# Interface changes in a minibinder against a bacterial protein acetyllysine N-acetyltransferase

The target is a protein acetyllysine N-acetyltransferase from Pseudomonadota, possibly a single domain of it. Its site combines loops bearing aromatic residues with neighbouring helices that expose both nonpolar and charged side chains.

Target sequence: MLDFYNWRRRNALAAEPNSAHRALARAQARLASMGGRLFLCTQNVDDLHERGGAEAVTHMHGALLRARCTGCGHGFACRGDILRADPCPGCARTGTLRPDIVWFGEMPMHLEAIDARLREADLFVAIGTSGSVYPAAGYVMQARSLGIRTCELNLEPSDNAVLFDEARYGPASGTVPAFLADLGLA

Starting binder, a three-helix design of 67 residues: QRFSDEEIRVLRRSVQRAYEQFLRGRAERRARGEASEPGPDALSDEELKEKVIQMYGSPVREVLRQQ

Co-folded model of the target and the binder:
Amino acid sequence: MLDFYNWRRRNALAAEPNSAHRALARAQARLASMGGRLFLCTQNVDDLHERGGAEAVTHMHGALLRARCTGCGHGFACRGDILRADPCPGCARTGTLRPDIVWFGEMPMHLEAIDARLREADLFVAIGTSGSVYPAAGYVMQARSLGIRTCELNLEPSDNAVLFDEARYGPASGTVPAFLADLGLA
Amino acid sequence: QRFSDEEIRVLRRSVQRAYEQFLRGRAERRARGEASEPGPDALSDEELKEKVIQMYGSPVREVLRQQ
């Protein structure tokens, strides 16, 4: 278990933000300068949005670059390997450290904050990873019930495609910058 | 806002898959002796399904009841 996540953490640290990460960050800054807001919520556990320049990113599945002690609950930044013998910096127990991420079959983080942000929105955009449907179908239907425009940006139509008002398909590195430019944000 | 029969079927499928994922996760944790006693692992099947539906928000619950 730890070896797999140590490998994933090393890969995440070695990765570079792409044009979609950077375009979202620029759009966020541009909206802020105009008195608006871009609330960025991700299922990704890497820090590429932040390294692309985005601020206040909400990670609903947690972060690979954080660890938590299952014994005392102490959370901390962690950029290196987690080894079984490593002591918790908060309580000194060994064998208790895990990546601070949502495990298979666990509830996502920050659901109340995400719900509040969605209710305030003028536009909901789902920028997909294939097969990621939790709880996107709920968000898009909630947005529609509130009269909020909805758009899917995905490589191919998602399982939820029928729910959205509009969509663009293709790699995120192309579709995201183009969509934001059409909104005057890139 | 009214939703079509197809849209409601997509929503129901999403909720069912989420529920099945939580059931599998709970079963795996129980098999390893790692179940969380205070929390979602202590919920009945019915309580867990309701909690999954609540994750989708209140407008979704109303749509699901329209049958």
């Amino acid at each position: 278990m730890l070896d797999f996540y140590n490998w994933r953490r090393r890969n995440a640290l070695a990765a570079e933000p792409n044009s979609a990460h950077r375009a979202l960050a620029r759009a966020q800054a541009r909206l802020a300068s105009m008195g608006g807001r871009l609330f960025l919520c991700t299922q990704n556990v890497d820090d590429l949005h932040e390294r692309g320049g985005a601020e206040a990113v909400t990670h609903m599945h947690g972060a690979l670059l954080r660890a938590r002690c299952t014994g005392c609950g102490h959370g901390f930044a962690c950029r290196g390997d987690i080894l079984r013998a490593d002591p918790c910096p908060g309580c000194a127990r060994t064998g208790t450290l895990r990546p601070d991420i949502v495990w298979f079959g666990e509830m996502p983080m920050h659901l109340e904050a995400i719900d509040a942000r969605l209710r305030e929105a003028d536009l909901f955009v789902a920028i997909g990873t294939s097969g990621s449907v939790y709880p996107a179908a709920g968000y898009v239907m909630q947005a529609r019930s509130l009269g909020i425009r909805t758009c899917e940006l995905n490589l191919e139509p998602s399982d939820n495609a029928v729910l959205f008002d509009e969509a663009r398909y293709g790699p995120a590195s192309g579709t995201v910058p183009a969509f934001l430019a059409d909104l005057g944000l890139a | 806002q009214r939703f079509s029969d197809e849209e409601i079927r997509v929503l129901r499928r999403s909720v069912q898959r989420a529920y099945e994922q939580f059931l599998r996760g709970r079963a795996e944790r129980r098999a390893r002796g790692e179940a969380s006693e205070p929390g979602p692992d202590a919920l009945s099947d019915e309580e867990l399904k309701e909690k999954v539906i609540q994750m989708y928000g209140s407008p979704v619950r109303e749509v699901l009841r329209q049958q």

All structures and outcomes here are computed rather than measured, and each change in binding reflects how a structure prediction model rates that variant's interface. Each design is built on and compared with the template, the best design up to that point.

At the start, binder helix 1 runs from target R144, V162 and L163 to the target loop containing F104. Helix 2 lies against target M107, P108 and L111, while the following loop and helix 3 meet target G138.

## Helices 1 and 2 and the target's aromatic loops

Design 1 makes the change E46D in binder helix 2 and is predicted to be neutral. Neither glutamate nor the shorter aspartate keeps a steady contact with the target, and the charge is conserved. Binder M55 and Y56 pick up contacts with target Y134, to no evident benefit. The starting binder remains the template.

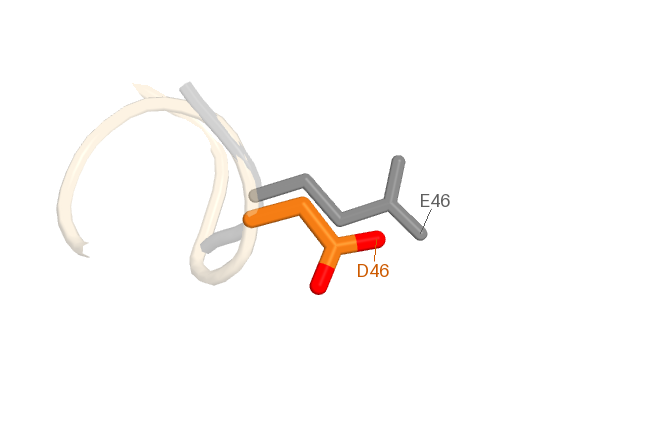
The E46D change, with the old side chain gray and the new one orange; target residues, blue in close-ups, are too distant to be drawn here. Dashes in these pictures mark polar contacts in a single prediction; only those that persist from model to model count as bonds in the text.

Design 2 introduces S14E in helix 1 and is predicted to bind far more tightly. The small serine only grazes target V133, Y134 and A137. Glutamate reaches further, lying against Y134, P135 and A137 and hydrogen bonding to the backbone of A136 and A137. These alanines begin a target helix, where free backbone NH groups and a partial positive charge typically welcome a carboxylate, which probably explains the gain. Binder F22 and M55 also gain contact with target Y134. This design becomes the template.

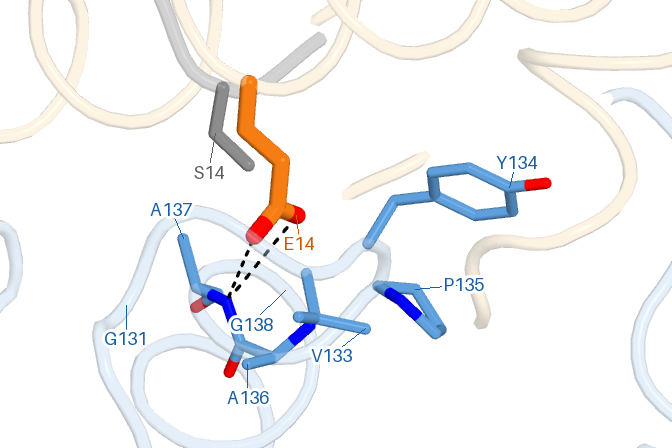
S14E beside target Y134, P135, A136 and A137.

Design 3 combines F3L, in the binder's N-terminal loop, with E14A, and ranks far lower. In the template, F3 rests on target M141 and E14 bonds to the target backbone. The variant cannot be placed reliably, so its contacts are unknown. Losing the carboxylate is a plausible cause, although removal of the aromatic ring may contribute. Neither change is kept.

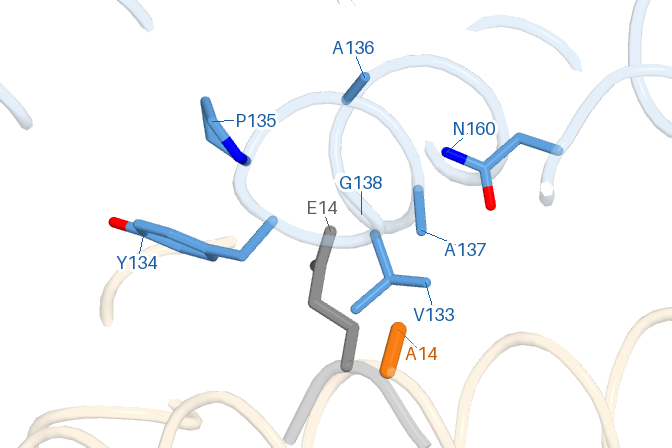
E14A with target Y134, P135, A136, A137 and N160.

Design 4 carries G25L in helix 1, which is predicted to be harmless but brings no gain. Glycine scarcely reaches target F104 and G105, whereas leucine lies against W103, G105 and E106. Meanwhile, binder R24 loses its contact with target F104, so the new packing may simply replace the old. The template is unchanged.

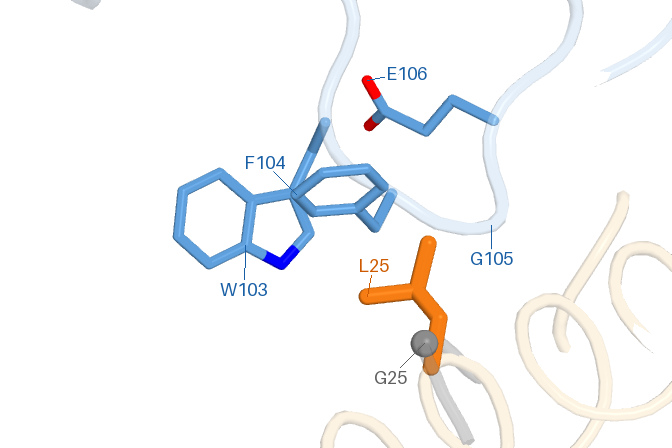
G25L next to target W103, F104, G105 and E106.

Design 5 pairs E6M with E7D, early in helix 1, and is predicted to bind more weakly. Methionine touches target V162 just as E6 does, and aspartate retains both the salt bridge to target R144 and the contact with L163. With the same partners before and after, the contacts do not explain the decline. The pair is discarded.

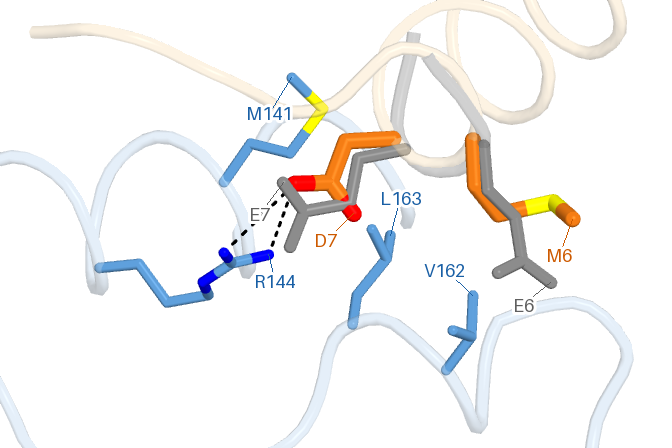
E6M and E7D with target M141, R144, V162 and L163.

Design 6 brings together Q21Y in helix 1 and the loop changes E34Y and Y56W, a set predicted to be strongly deleterious. In the template, Q21 lies on target F104, E34 forms a salt bridge with target R98, and Y56 covers target P135 and G138. No dependable arrangement emerges for the variant. Tyrosine cannot preserve the salt bridge, and the larger side chains at 21 and 56 might crowd the interface, but these effects cannot be separated. The template stands.

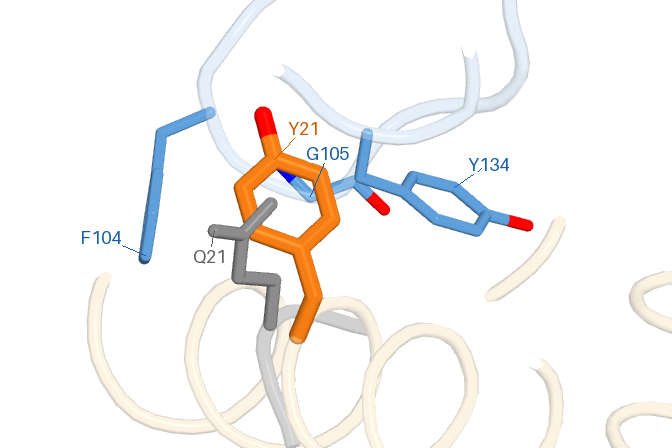
Q21Y near target F104, G105 and Y134.

Design 7 makes R24E in helix 1 and P40V in the following loop, and ranks higher. Position 24 stays against target F104 despite the charge reversal, and valine brushes target M107 where proline has no lasting contact. Binder R29 gains a hydrogen bond to the backbone of target G105, while binder E37 comes against target E106 despite their like charges. Replacing proline may let the loop settle differently, though neither change is tested alone. Both enter the template.

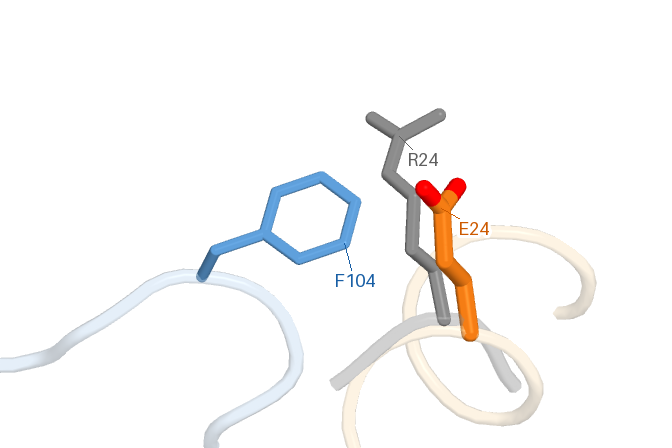
R24E alongside target F104.

Design 8 combines E14Q with S58L in helix 3 and is predicted to bind far more weakly. Glutamine stays near target A137 but gives up the backbone bonds to A136 and A137, bonding instead to N160 and the backbone of G131. Leucine loses the serine's marginal contact with target Q142, and binder Q1 and V60 part from target S145 and Q142, respectively. The shift suggests that a neutral amide is a poor substitute for the carboxylate, although S58L may share responsibility. Neither is carried forward.

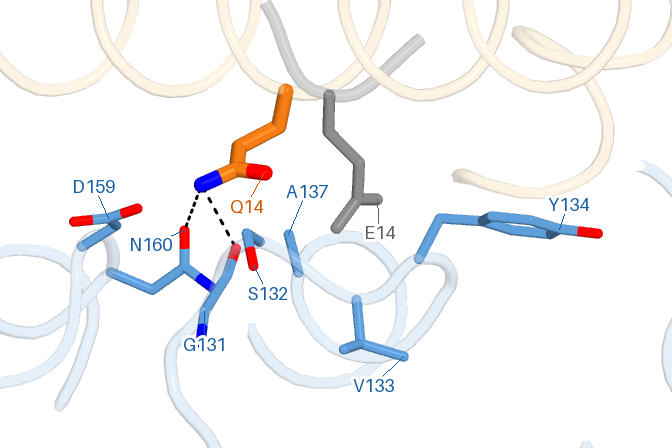
E14Q among target G131, Y134, A137 and N160.

## The target helix from M141 to S145

Design 9 places G57P in the loop before binder helix 3 and is predicted to be harmful. Glycine makes only glancing contact with target D115 and Q142, while proline sits against G138 and Q142. Elsewhere, binder V10 gains target N160, but binder R29 loses its bond to target G105. In this template, the stiffer turn may shift the binder at a cost that outweighs the added packing. The template keeps its glycine.

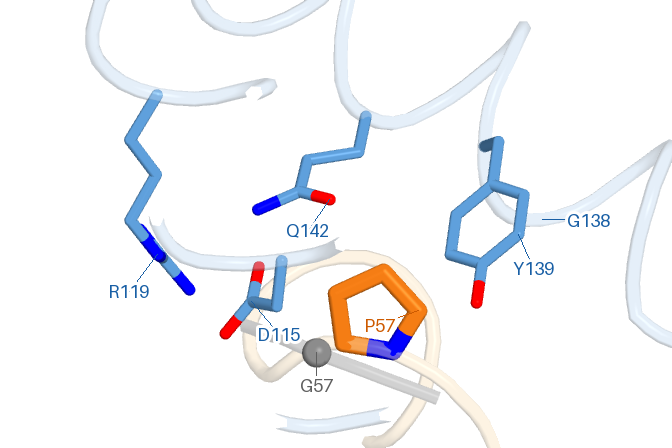
G57P with target D115, G138 and Q142.

Design 10, with P59N in helix 3, ranks lower. Proline rests on target S145, whereas asparagine only skims S145 and L146. A new contact between binder L11 and target A137 and a hydrogen bond from binder S58 to target R119 do not compensate. Proline's packing, or its support for the first turn of the helix, may matter in this setting. The template stays as it is.

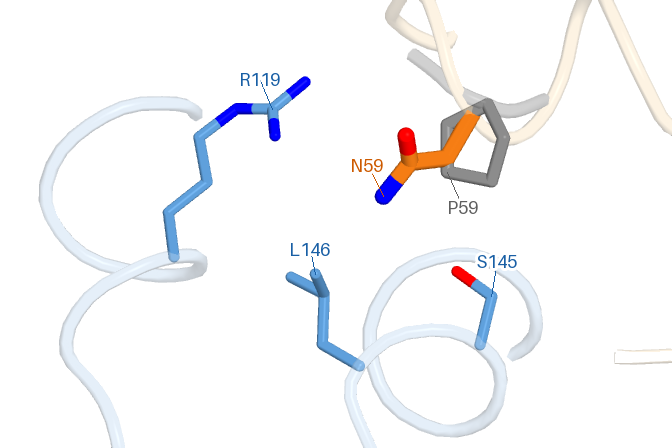
P59N near target R119, S145 and L146.

Design 11 joins E7Y to P59N and ranks far lower. The template's E7 pairs with target R144 and touches L163, and P59 meets target S145; the variant has no trustworthy placement to compare. The drop is larger than for P59N alone, which suggests an added cost from tyrosine, a bulky residue unable to form the salt bridge. The design is set aside.

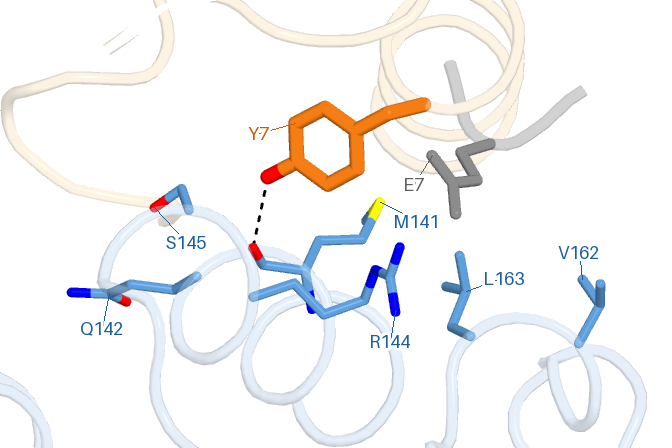
E7Y with target M141, R144, V162 and L163.

Design 12 combines L11A in helix 1 with G57P and P59N, and is predicted to be strongly beneficial. Alanine keeps the leucine's contact with target M141. Proline, replacing a glycine that hardly reaches the target, now lies along M141, Q142 and S145, while N59 has no steady partner. The backbone of binder V52 gains a hydrogen bond to target Y134, and binder E7 and V10 add contacts with target V162 and N160, respectively. Some packing is lost, including that of binder M55 on target M107 and binder Y56 on target P135.

G57P and P59N each rank lower alone, so their effect appears to depend on context. A smaller residue at 11 may leave room for the proline-bearing loop to settle beside target M141, but L11A is never tested alone and cannot take sole credit. All three changes pass into the template.

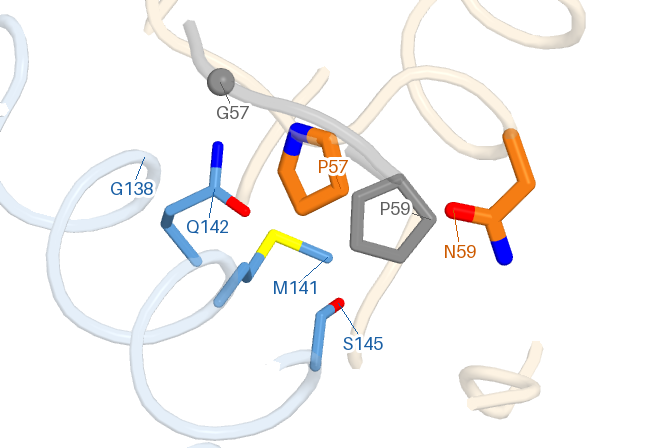
G57P and P59N with target G138, M141, Q142 and S145, the old binder superimposed on the new pose.

## The target surface around M107 and Y134

Design 13 makes E14A and the loop change V40L, and is predicted to bind more weakly. Leucine meets target M107 as valine does, but alanine loses the backbone hydrogen bonds and retains only a faint contact with target A137. The bond from binder V52 to target Y134 also disappears, and a salt bridge gained between binder R17 and target D159 does not make up the difference. The contacts point to E14A as the likelier cause, without isolating it. Both changes are dropped.

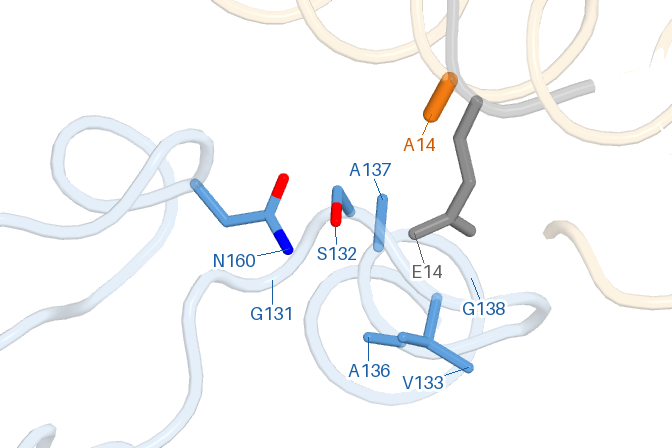
E14A beside target V133, A136, A137 and G138.

Design 14 pairs G39D, in the loop after helix 1, with V60L in helix 3, and is predicted to be deleterious. Aspartate makes fuller contact with target M107 than glycine does, and leucine keeps the valine's contact with target M141. Binder E37 gains a salt bridge to target R68, and the backbone of binder K51 bonds to target Y134. These gains leave the decline unexplained, though a charge beside methionine or extra bulk at 60 could be costly. The template is retained.

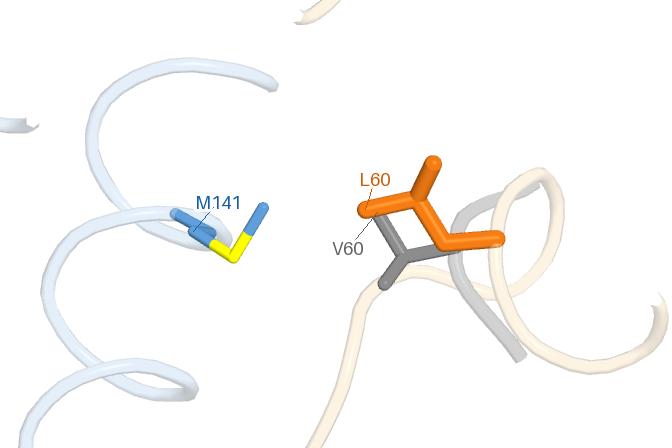
V60L next to target M141.

Design 15 carries F3L together with F22V and E28Q in helix 1, and ranks far lower. In the template, F3 lies on target M141 and R144, F22 spans target G105, E106, M107 and Y134, and E28 only just reaches target F104. The model finds no reliable position for the variant. Smaller aliphatic side chains probably cannot cover the surfaces that the rings occupy, but individual contributions are unresolved. None of the changes is adopted.

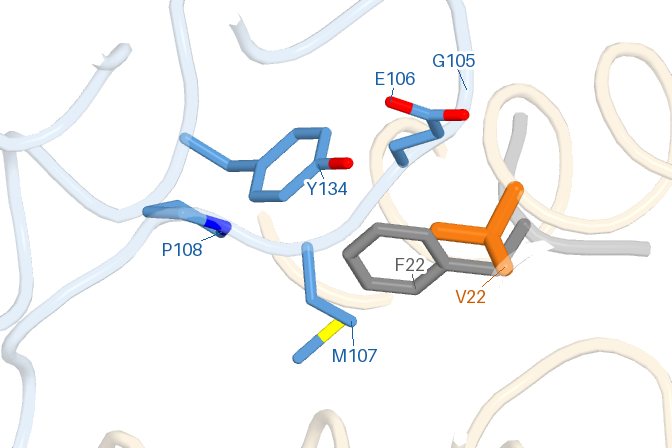
F22V with target G105, E106, M107 and Y134.

Design 16 introduces E14Y, the loop change E37R, and V52I in helix 2, and is predicted to be very harmful. Tyrosine forfeits the backbone bonds to target A136 and A137, bonding instead to D159, N160 and the backbone of G131. Arginine turns the like-charge contact with target E106 into a salt bridge, but approaches the positive target R98. Isoleucine still touches target Y134 but lacks the valine's backbone hydrogen bond, and binder R29 and V40 lose their links to target G105 and M107. The new polar contacts appear not to replace those lost, though no single change can be blamed. The template is unchanged.

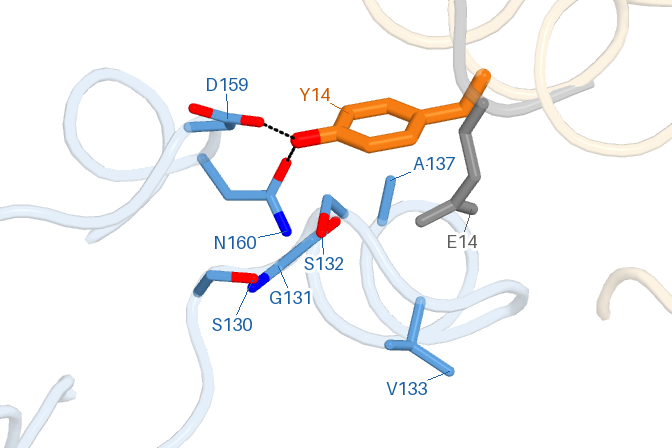
E14Y among target G131, S132, A137, D159 and N160.

## The interface as a whole

The best design overall is design 12, which ranks far higher than the starting binder and carries L11A, S14E, R24E, P40V, G57P and P59N. Its interface is predicted with confidence.

Final sequence: QRFSDEEIRVARREVQRAYEQFLEGRAERRARGEASEPGVDALSDEELKEKVIQMYPSNVREVLRQQ

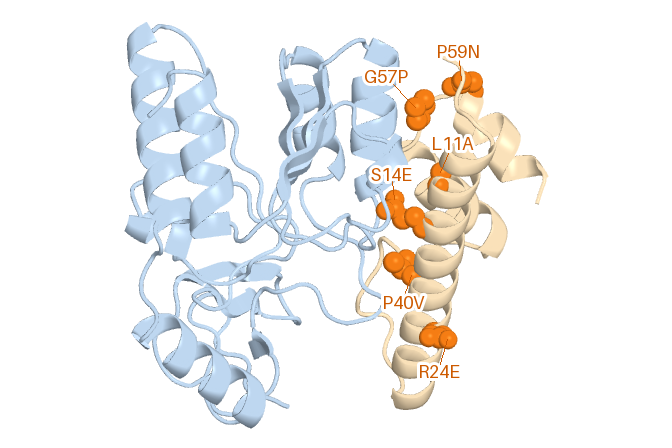
The whole final complex, with the target pale blue, the binder pale orange and the side chains that differ from the start as orange spheres.

The predictions most clearly favor glutamate at binder position 14, where it meets the backbone of target A136 and A137. S14E is the only change that brings a large gain on its own. Every design replacing that glutamate with alanine, glutamine or tyrosine ranks lower, although each contains other changes too.

Around this anchor, the favored interface keeps aromatic F22 between target M107 and Y134, aromatic F3 on target M141 and R144, and acidic E7 opposite target R144, preferences inferred from combined changes. Binder V52, M55 and Y56 supply nonpolar and aromatic packing around target Y134. Near target M141, the predictions favor small A11 with P57 and N59 as a set, and on the side facing target F104 and M107 they favor E24 and V40 as a pair.

The predictions argue against removing the carboxylates at binder positions 7 and 14, shrinking the interface phenylalanines, enlarging positions 21, 34 and 56 together, or introducing P57 or N59 alone. They do not consistently reward extra contacts, and appear to favor packing that leaves the glutamate at 14 seated against the start of the target helix.